A helical minibinder against a G/U mismatch-specific uracil-DNA glycosylase

The chemical problem at this site is to cover a patchwork of aromatic rings, aliphatic side chains, exposed backbone and charged groups without burying a polar atom that has no partner. The surface, formed by both helices and loops, belongs to the G/U mismatch-specific uracil-DNA glycosylase of Undibacterium pigrum. All structures and outcomes were computed rather than measured, with each effect judged by comparing modelled interfaces.

The target sequence was: MGPDSTCNPETWPNIHPMKAPPSTMISSPALLQGFPPVVNAETHTLILGSFPGVASLDAAQYYAYKQNQFWRLVSASLGTDLVVLDYEQRLRGLLAHGIGLWDVFHSCVRTGSLDSAIREGKLNDFSMLQACHPKLRKLCFNGQTAGKMAAYFQEQGYLTAILPSSSPAYAMRSFEEKLQVWQSELQPQ

The starting binder, 64 residues long, was: MSLEENLDILLEKMAIAFEEEIVEFEKAGGDKEKAQKLYEKYEKIFDKHINQFLKESGLEKYIV

Here is the predicted structure of the unmutated complex.
């Protein structure tokens, strides 16, 4: 028996999947809605990007830009080739390894996780995330931009790490140098 | 302005900047030095927008 229905990821947050719009419609409200988190009861680590890029918004998929190193990095980190799978199977592979996906600004802020904590001075607004995902203890931020909010999440009781960005433009580190950090941080706690 | 309005402004600015970064990255044609300069340029742009959002939303303590 899984979690009760109040913890159903499909109702959390109240966000509809984005459709692949024409490229000229980035500013529409539907394009700016967050992606639902990819998470289940076994998730121990959540990877947080800052904001989905245009290719991801167009495809309604996390990390859809083909030159982004994300899928290769997680595949090598987990010892499972997710790159050859279609998107739905990639998500199942991540979840099977206890890894989830979300974004800091597009989804977390919009769902009120940050806003609720500020307005009421309460940690209770994160209690639903913690109650529905009891094994989730660690947040890994993909790049420094996402990592700007690491202190906020540390205050909420999460372990945090900042990963070298999976962007191919982040060329300061080689793929292997990035992988050392990604592999180390994605281990179960 | 409300937190929601500030967030909408941030998200629009970020979406525009991400699109511009991808276009410029593709023009760099695999040149790693140009790609790294673009990465650094857009990191500053994202940082500026996020800090403005944080200031206007009463979240200044998270500005790094």
């Amino acid at each position: 028996m899984g979690p009760d229905s109040t913890c159903n990821p499909e109702t959390w947050p109240n966000i509809h999947p984005m459709k692949a719009p024409p490229s000229t419609m980035i500013s529409s409200p539907a394009l700016l809605q967050g992606f639902p988190p990819v998470v289940n009861a076994e998730t121990h680590t959540l990877i947080l990007g800052s904001f989905p890029g245009v290719a991801s918004l167009d495809a309604a998929q996390y990390y859809a830009y083909k030159q982004n190193q994300f899928w290769r990095l997680v595949s090598a980190s987990l010892g499972t080739d997710l790159v050859v799978l279609d998107y739905e199977q990639r998500l199942r592979g991540l979840l099977a390894h206890g890894i989830g996906l979300w974004d800091v600004f597009h989804s977390c802020v919009r769902t009120g996780s940050l806003d609720s904590a500020i307005r009421e001075g309460k940690l209770n607004d994160f209690s639903m995330l913690q109650a529905c995902h009891p094994k989730l203890r660690k947040l890994c931020f993909n790049g420094q931009t996402a990592g700007k909010m690491a202190a906020y999440f540390q205050e909420q009781g999460y372990l945090t790490a900042i990963l070298p960005s999976s962007s191919p433009a982040y060329a300061m580190r080689s793929f292997e140098e990035k992988l050392q950090v990604w592999q180390s941080e994605l281990q179960p706690q | 302005m409300s937190l929601e309005e500030n967030l909408d402004i941030l998200l629009e600015k970020m979406a525009i900047a991400f699109e511009e970064e991808i276009v410029e990255f593709e023009k760099a044609g695999g040149d790693k030095e140009k790609a790294q300069k673009l990465y650094e340029k857009y990191e500053k742009i994202f940082d500026k927008h996020i800090n403005q959002f944080l200031k206007e939303s009463g979240l200044e303590k998270y500005i790094v």

The binder laid two helices and a C-terminal loop against the enzyme. Helix 1 ran past the target's V109, F105, F51 and Y65. Helix 2 reached from the target loop spanning S165 to M172 across to T145 and K148, and the tail lay near the target's Y152 and E155. A script chose the edits, and each variant was made from and compared with the best design so far, the incumbent.

The first variant changed A to L at position 28, in helix 1, where the alanine had no steady contact with the target. Predicted binding was stronger, and the variant became the incumbent. The leucine made no steady contact either. Elsewhere, binder L7, D8 and K32 picked up target F105, L32 and A171 respectively, while binder Y62 lost target M149. Any benefit was presumably indirect, perhaps through the way the helices sat together.

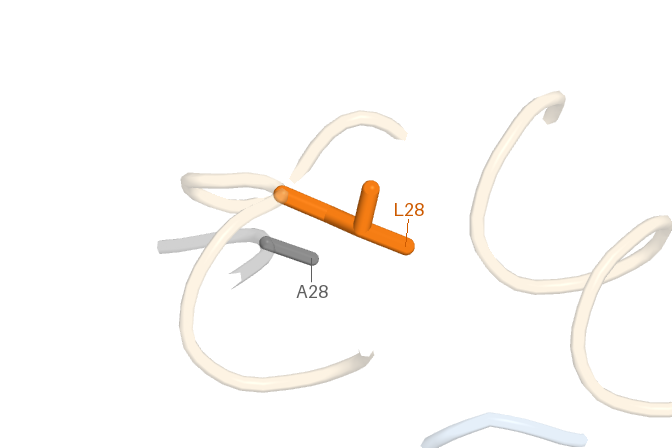
A to L at binder position 28, with no target residue near enough to draw; in the close-ups the old side chain is gray, the new one orange and target residues blue. The close-ups each come from a single predicted structure, whose polar contacts are dashed; the description keeps to bonds found in a majority of the models.

Next came M to L at position 14, where the helix 1 methionine rested against target F51. Predicted affinity was lower, so methionine stayed. Leucine held no steady contact, and the newly gained contacts of binder L7 and D8 disappeared. A shorter, branched side chain probably could not follow methionine's flexible path to the ring.

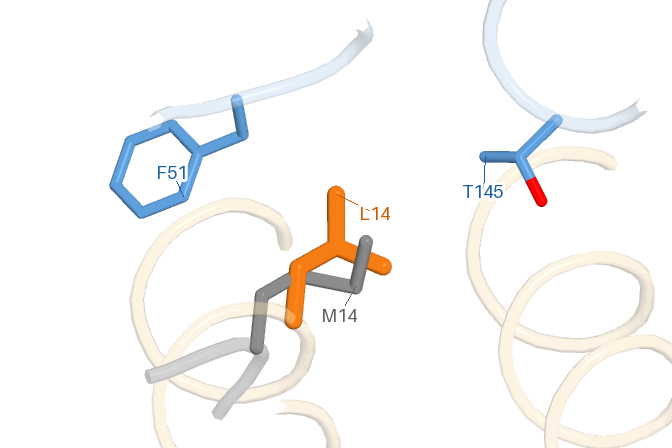
M to L at position 14, with target F51 and T145.

The third variant combined L to I at position 3 with A to L at position 15, both in helix 1. L3 had lain against target L114, D115 and I118, while A15 only grazed target L31. The pair strengthened predicted binding, and both edits were carried forward. I3 kept only D115, and binder D8 lost target L32, but L15 now reached target I26, G53, V54 and L57. Filling that hydrophobic patch is an attractive explanation, although neither edit was tried alone.

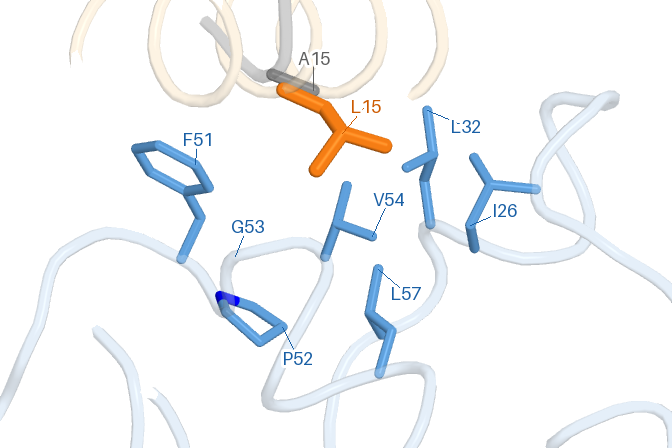
A to L at position 15, with target I26, L32, F51, P52, G53, V54 and L57.

L to F at position 15 was then paired with Q to L at position 36. The leucine occupied the patch just described, and Q36, in helix 2, lay against target A171 and M172 and hydrogen-bonded to their backbone. Predicted binding was far weaker. The binder shifted, F15 lost target G53, and L36 only brushed target A169 and M172. Binder F18, E26 and K32 also lost contacts. Leucine cannot hydrogen-bond through its side chain, which plausibly hurt, but the larger ring at 15 may have shared the blame.

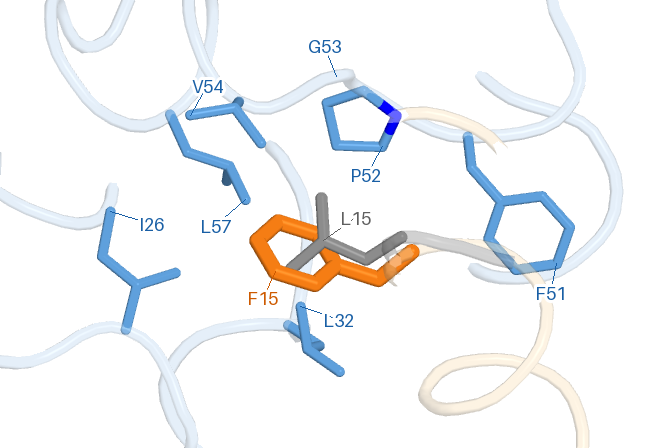
L to F at position 15, with target I26, L32, F51, P52, G53, V54 and L57.

Two helix 2 edits followed, E to S at position 43 and L to I at position 54. E43 had hydrogen-bonded to target T145, and binder L54 had leaned on target M149. Predicted affinity fell steeply. The binder could no longer be placed with confidence, so there were no new contacts to read. Serine may have been too short, or the β-branched isoleucine may have fitted the helix and its neighbours poorly.

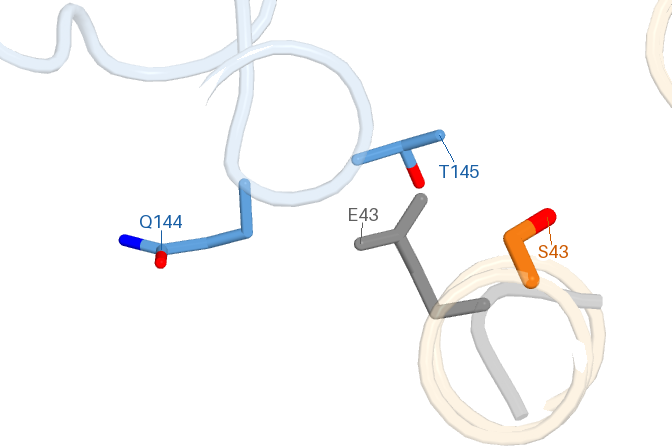
E to S at position 43, overlaid on the earlier design's pose, with target Q144 and T145.

The sixth variant made L to A at position 7 and Q to N at position 36. L7 had touched target F105 and V109, and Q36 held the backbone of target A171 and M172. The result was much weaker predicted binding. N36 nevertheless kept the backbone hydrogen bonds, and binder D8 gained a salt bridge to target R110, while A7 retained only V109. Lost cover over F105 is the more visible suspect, though the shorter amide cannot be cleared.

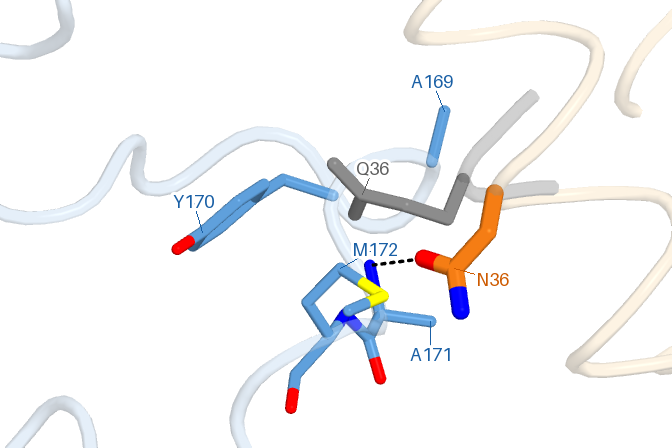
Q to N at position 36, with target A169, Y170, A171 and M172.

E to M at position 26 was tried alone. This helix 1 glutamate lay against target Y65 and hydrogen-bonded to it. Predicted affinity was far lower, and no reliable binding arrangement emerged. Methionine offers comparable length but is a poor hydrogen-bond acceptor, which suggests that the carboxylate mattered more than simple contact with the ring.

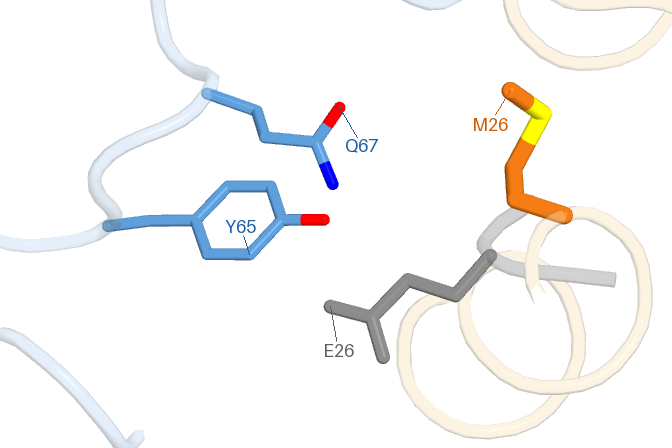
E to M at position 26, overlaid on the earlier design's pose, with target Y65 and Q67.

At the C-terminus, V to N at position 64 replaced a residue that only skimmed target K148. Predicted binding was essentially unchanged, and the incumbent stood. Asparagine skimmed the same lysine, and binder L11 gained contact with target F51 without evident benefit. So peripheral a position probably had little stake in polarity.

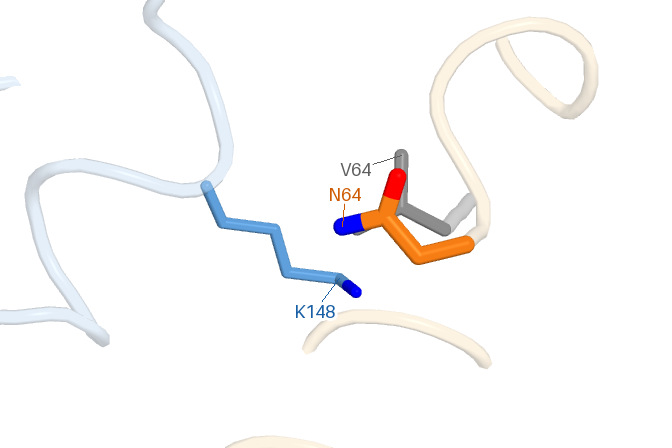
V to N at position 64, with target K148.

The ninth variant was E to Q at position 43, the hydrogen-bond partner of target T145. It left predicted affinity about where it was and was not adopted. Glutamine made the same bond, as an amide of equal length can, so the negative charge appeared dispensable.

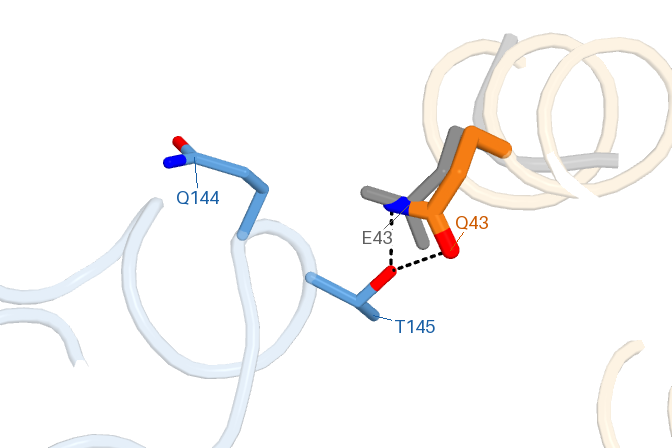
E to Q at position 43, with target Q144 and T145.

L to F at position 15 then returned on its own, replacing the leucine that touched target I26, G53, V54 and L57. Binding was predicted to be weaker. The ring kept V54 and L57 and reached target L32, but gave up I26 and G53. The patch seemed to suit a pliable aliphatic group better than a broad, rigid one. Since the loss was smaller than in the fourth variant, leucine at 36 had probably added a penalty there.

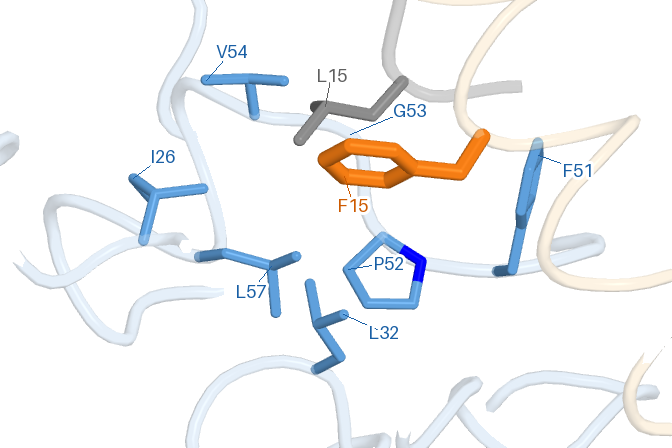
L to F at position 15 as a single edit, with target I26, L32, F51, P52, G53, V54 and L57.

The next variant joined A to P at position 35 with Y to F at position 62. A35, in helix 2, sat against target A169. Y62, in the tail, contacted target M149, A151, Y152 and E155, hydrogen-bonding to the glutamate. Predicted binding weakened sharply, leaving no dependable model of the complex. Proline lacks the backbone NH a helix uses, and phenylalanine lacks tyrosine's hydroxyl, so either could have been responsible.

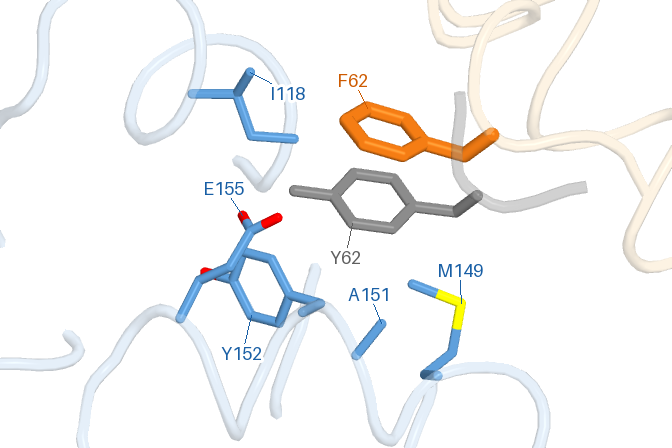
Y to F at position 62, overlaid on the earlier design's pose, with target I118, M149, A151, Y152 and E155.

Y to G at position 39 came with K to N at position 61. Y39 had spread from helix 2 over target S165, A169 and Y170, and K61 in the tail formed a salt bridge with target E155. Affinity was predicted to be much lower. The binder docked differently, and neither new residue made steady contact. Losing a large ring, putting flexible glycine in a helix and removing a charge pair could all have contributed.

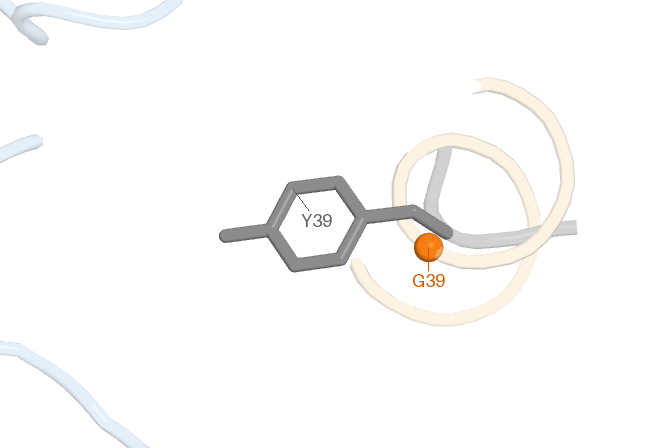
Y to G at position 39, with the earlier binder overlaid on the variant and no target residue near enough to draw.

The thirteenth variant revisited L to A at position 7, now with D to Q at position 47. L7 covered target F105 and V109, and D47, in helix 2, formed a salt bridge with target K148. Predicted binding was far weaker, and the binder's placement became uncertain. Two large losses involving alanine at 7 strengthened the case for leucine, but removing the charge opposite K148 could also have been costly.

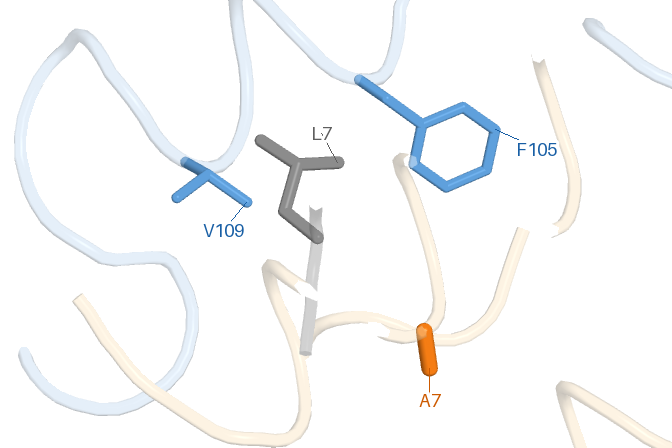
L to A at position 7, overlaid on the earlier design's pose, with target F105 and V109.

L to A at position 10 was combined with A to E at position 35. L10 contacted target F105 from helix 1, and A35 lay close against target A169. A large drop in predicted affinity followed, with no trustworthy complex to inspect. Alanine may have left F105 underpacked, and glutamate may have forced bulk and charge against the target loop, but the two could not be separated.

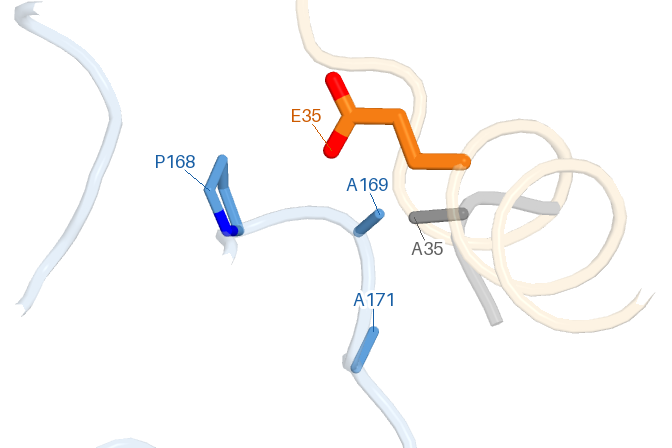
A to E at position 35, with target P168, A169 and A171.

Another pair was L to I at position 11 and F to M at position 46. L11, in helix 1, was in only marginal contact with target L32 and F51, and F46, in helix 2, rested on F51. Predicted affinity was higher, and this variant took over as incumbent. I11 settled against both L32 and F51, while M46 touched target T145. Binder D8 gained target L32 and a salt bridge to R110, and binder M14 gained target F105. In exchange, binder L15 lost target V54, F18 lost G53, and E43 lost its hydrogen bond to T145. This looked like a favorable repacking around F51, with the credit belonging to the pair.

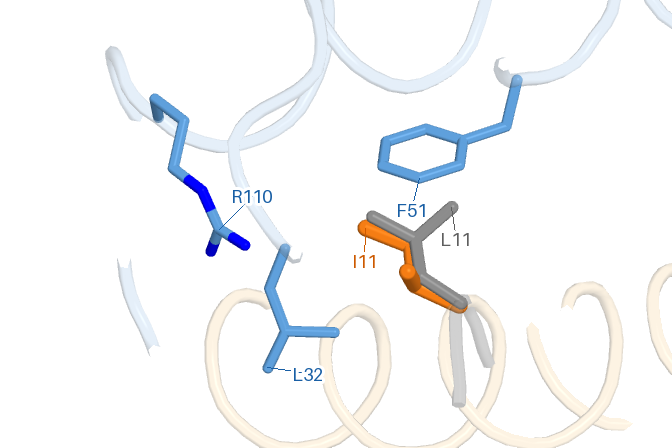
L to I at position 11, with target L32, F51 and R110.

L to Q at position 54 altered the helix 2 leucine that leaned on target M149. Predicted binding became much weaker, and no convincing docked arrangement remained. A polar amide was probably ill suited to this greasy contact. Isoleucine here had also accompanied a large loss, so shape may matter as well, though that variant carried a second edit.

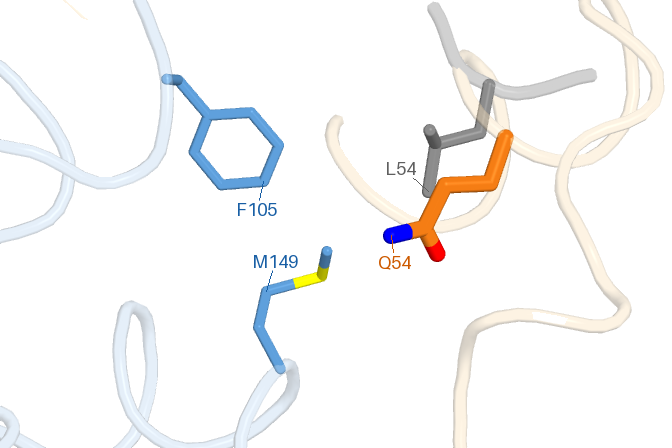
L to Q at position 54, with target F105 and M149.

The best design overall was the fifteenth variant, which carried I3, I11, L15, L28 and M46. Its interface was modelled with confidence, and its predicted binding was far stronger than that of the starting design.

Its sequence was: MSIEENLDILIEKMLIAFEEEIVEFEKLGGDKEKAQKLYEKYEKIMDKHINQFLKESGLEKYIV

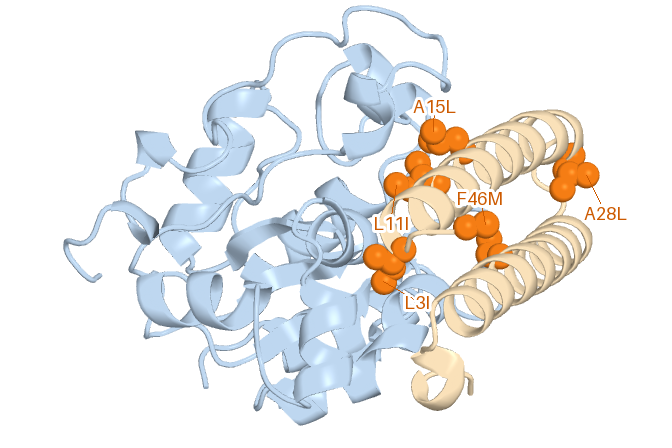
The whole final complex, with the target pale blue, the binder pale orange and side chains that differ from the start as orange spheres.

For this target, the predictions favor a well-fitted hydrophobic face over F51, F105 and their neighbours. On the binder, single edits support methionine over leucine at 14, leucine over phenylalanine at 15 and leucine over glutamine at 54. Paired edits give less direct support to leucines at 7 and 10, and to isoleucine at 11 together with methionine at 46. Leucine at 28 is favored despite making no steady contact.

Around that face, the predictions favor matched polar partners, most clearly binder E26 for target Y65. With the caution due to paired edits, they also favor keeping Q36, a small residue at 35 and Y39 against the target loop around A169, D47 opposite target K148, and K61 and Y62 beside target E155. Binder positions 43 and 64 each tolerated a neutral amide. The changes to avoid are those that shorten the hydrophobic side chains, crowd position 15, put a polar group at 54, strip the hydrogen-bonding groups from 26 or 36, or bring proline or glycine into helix 2.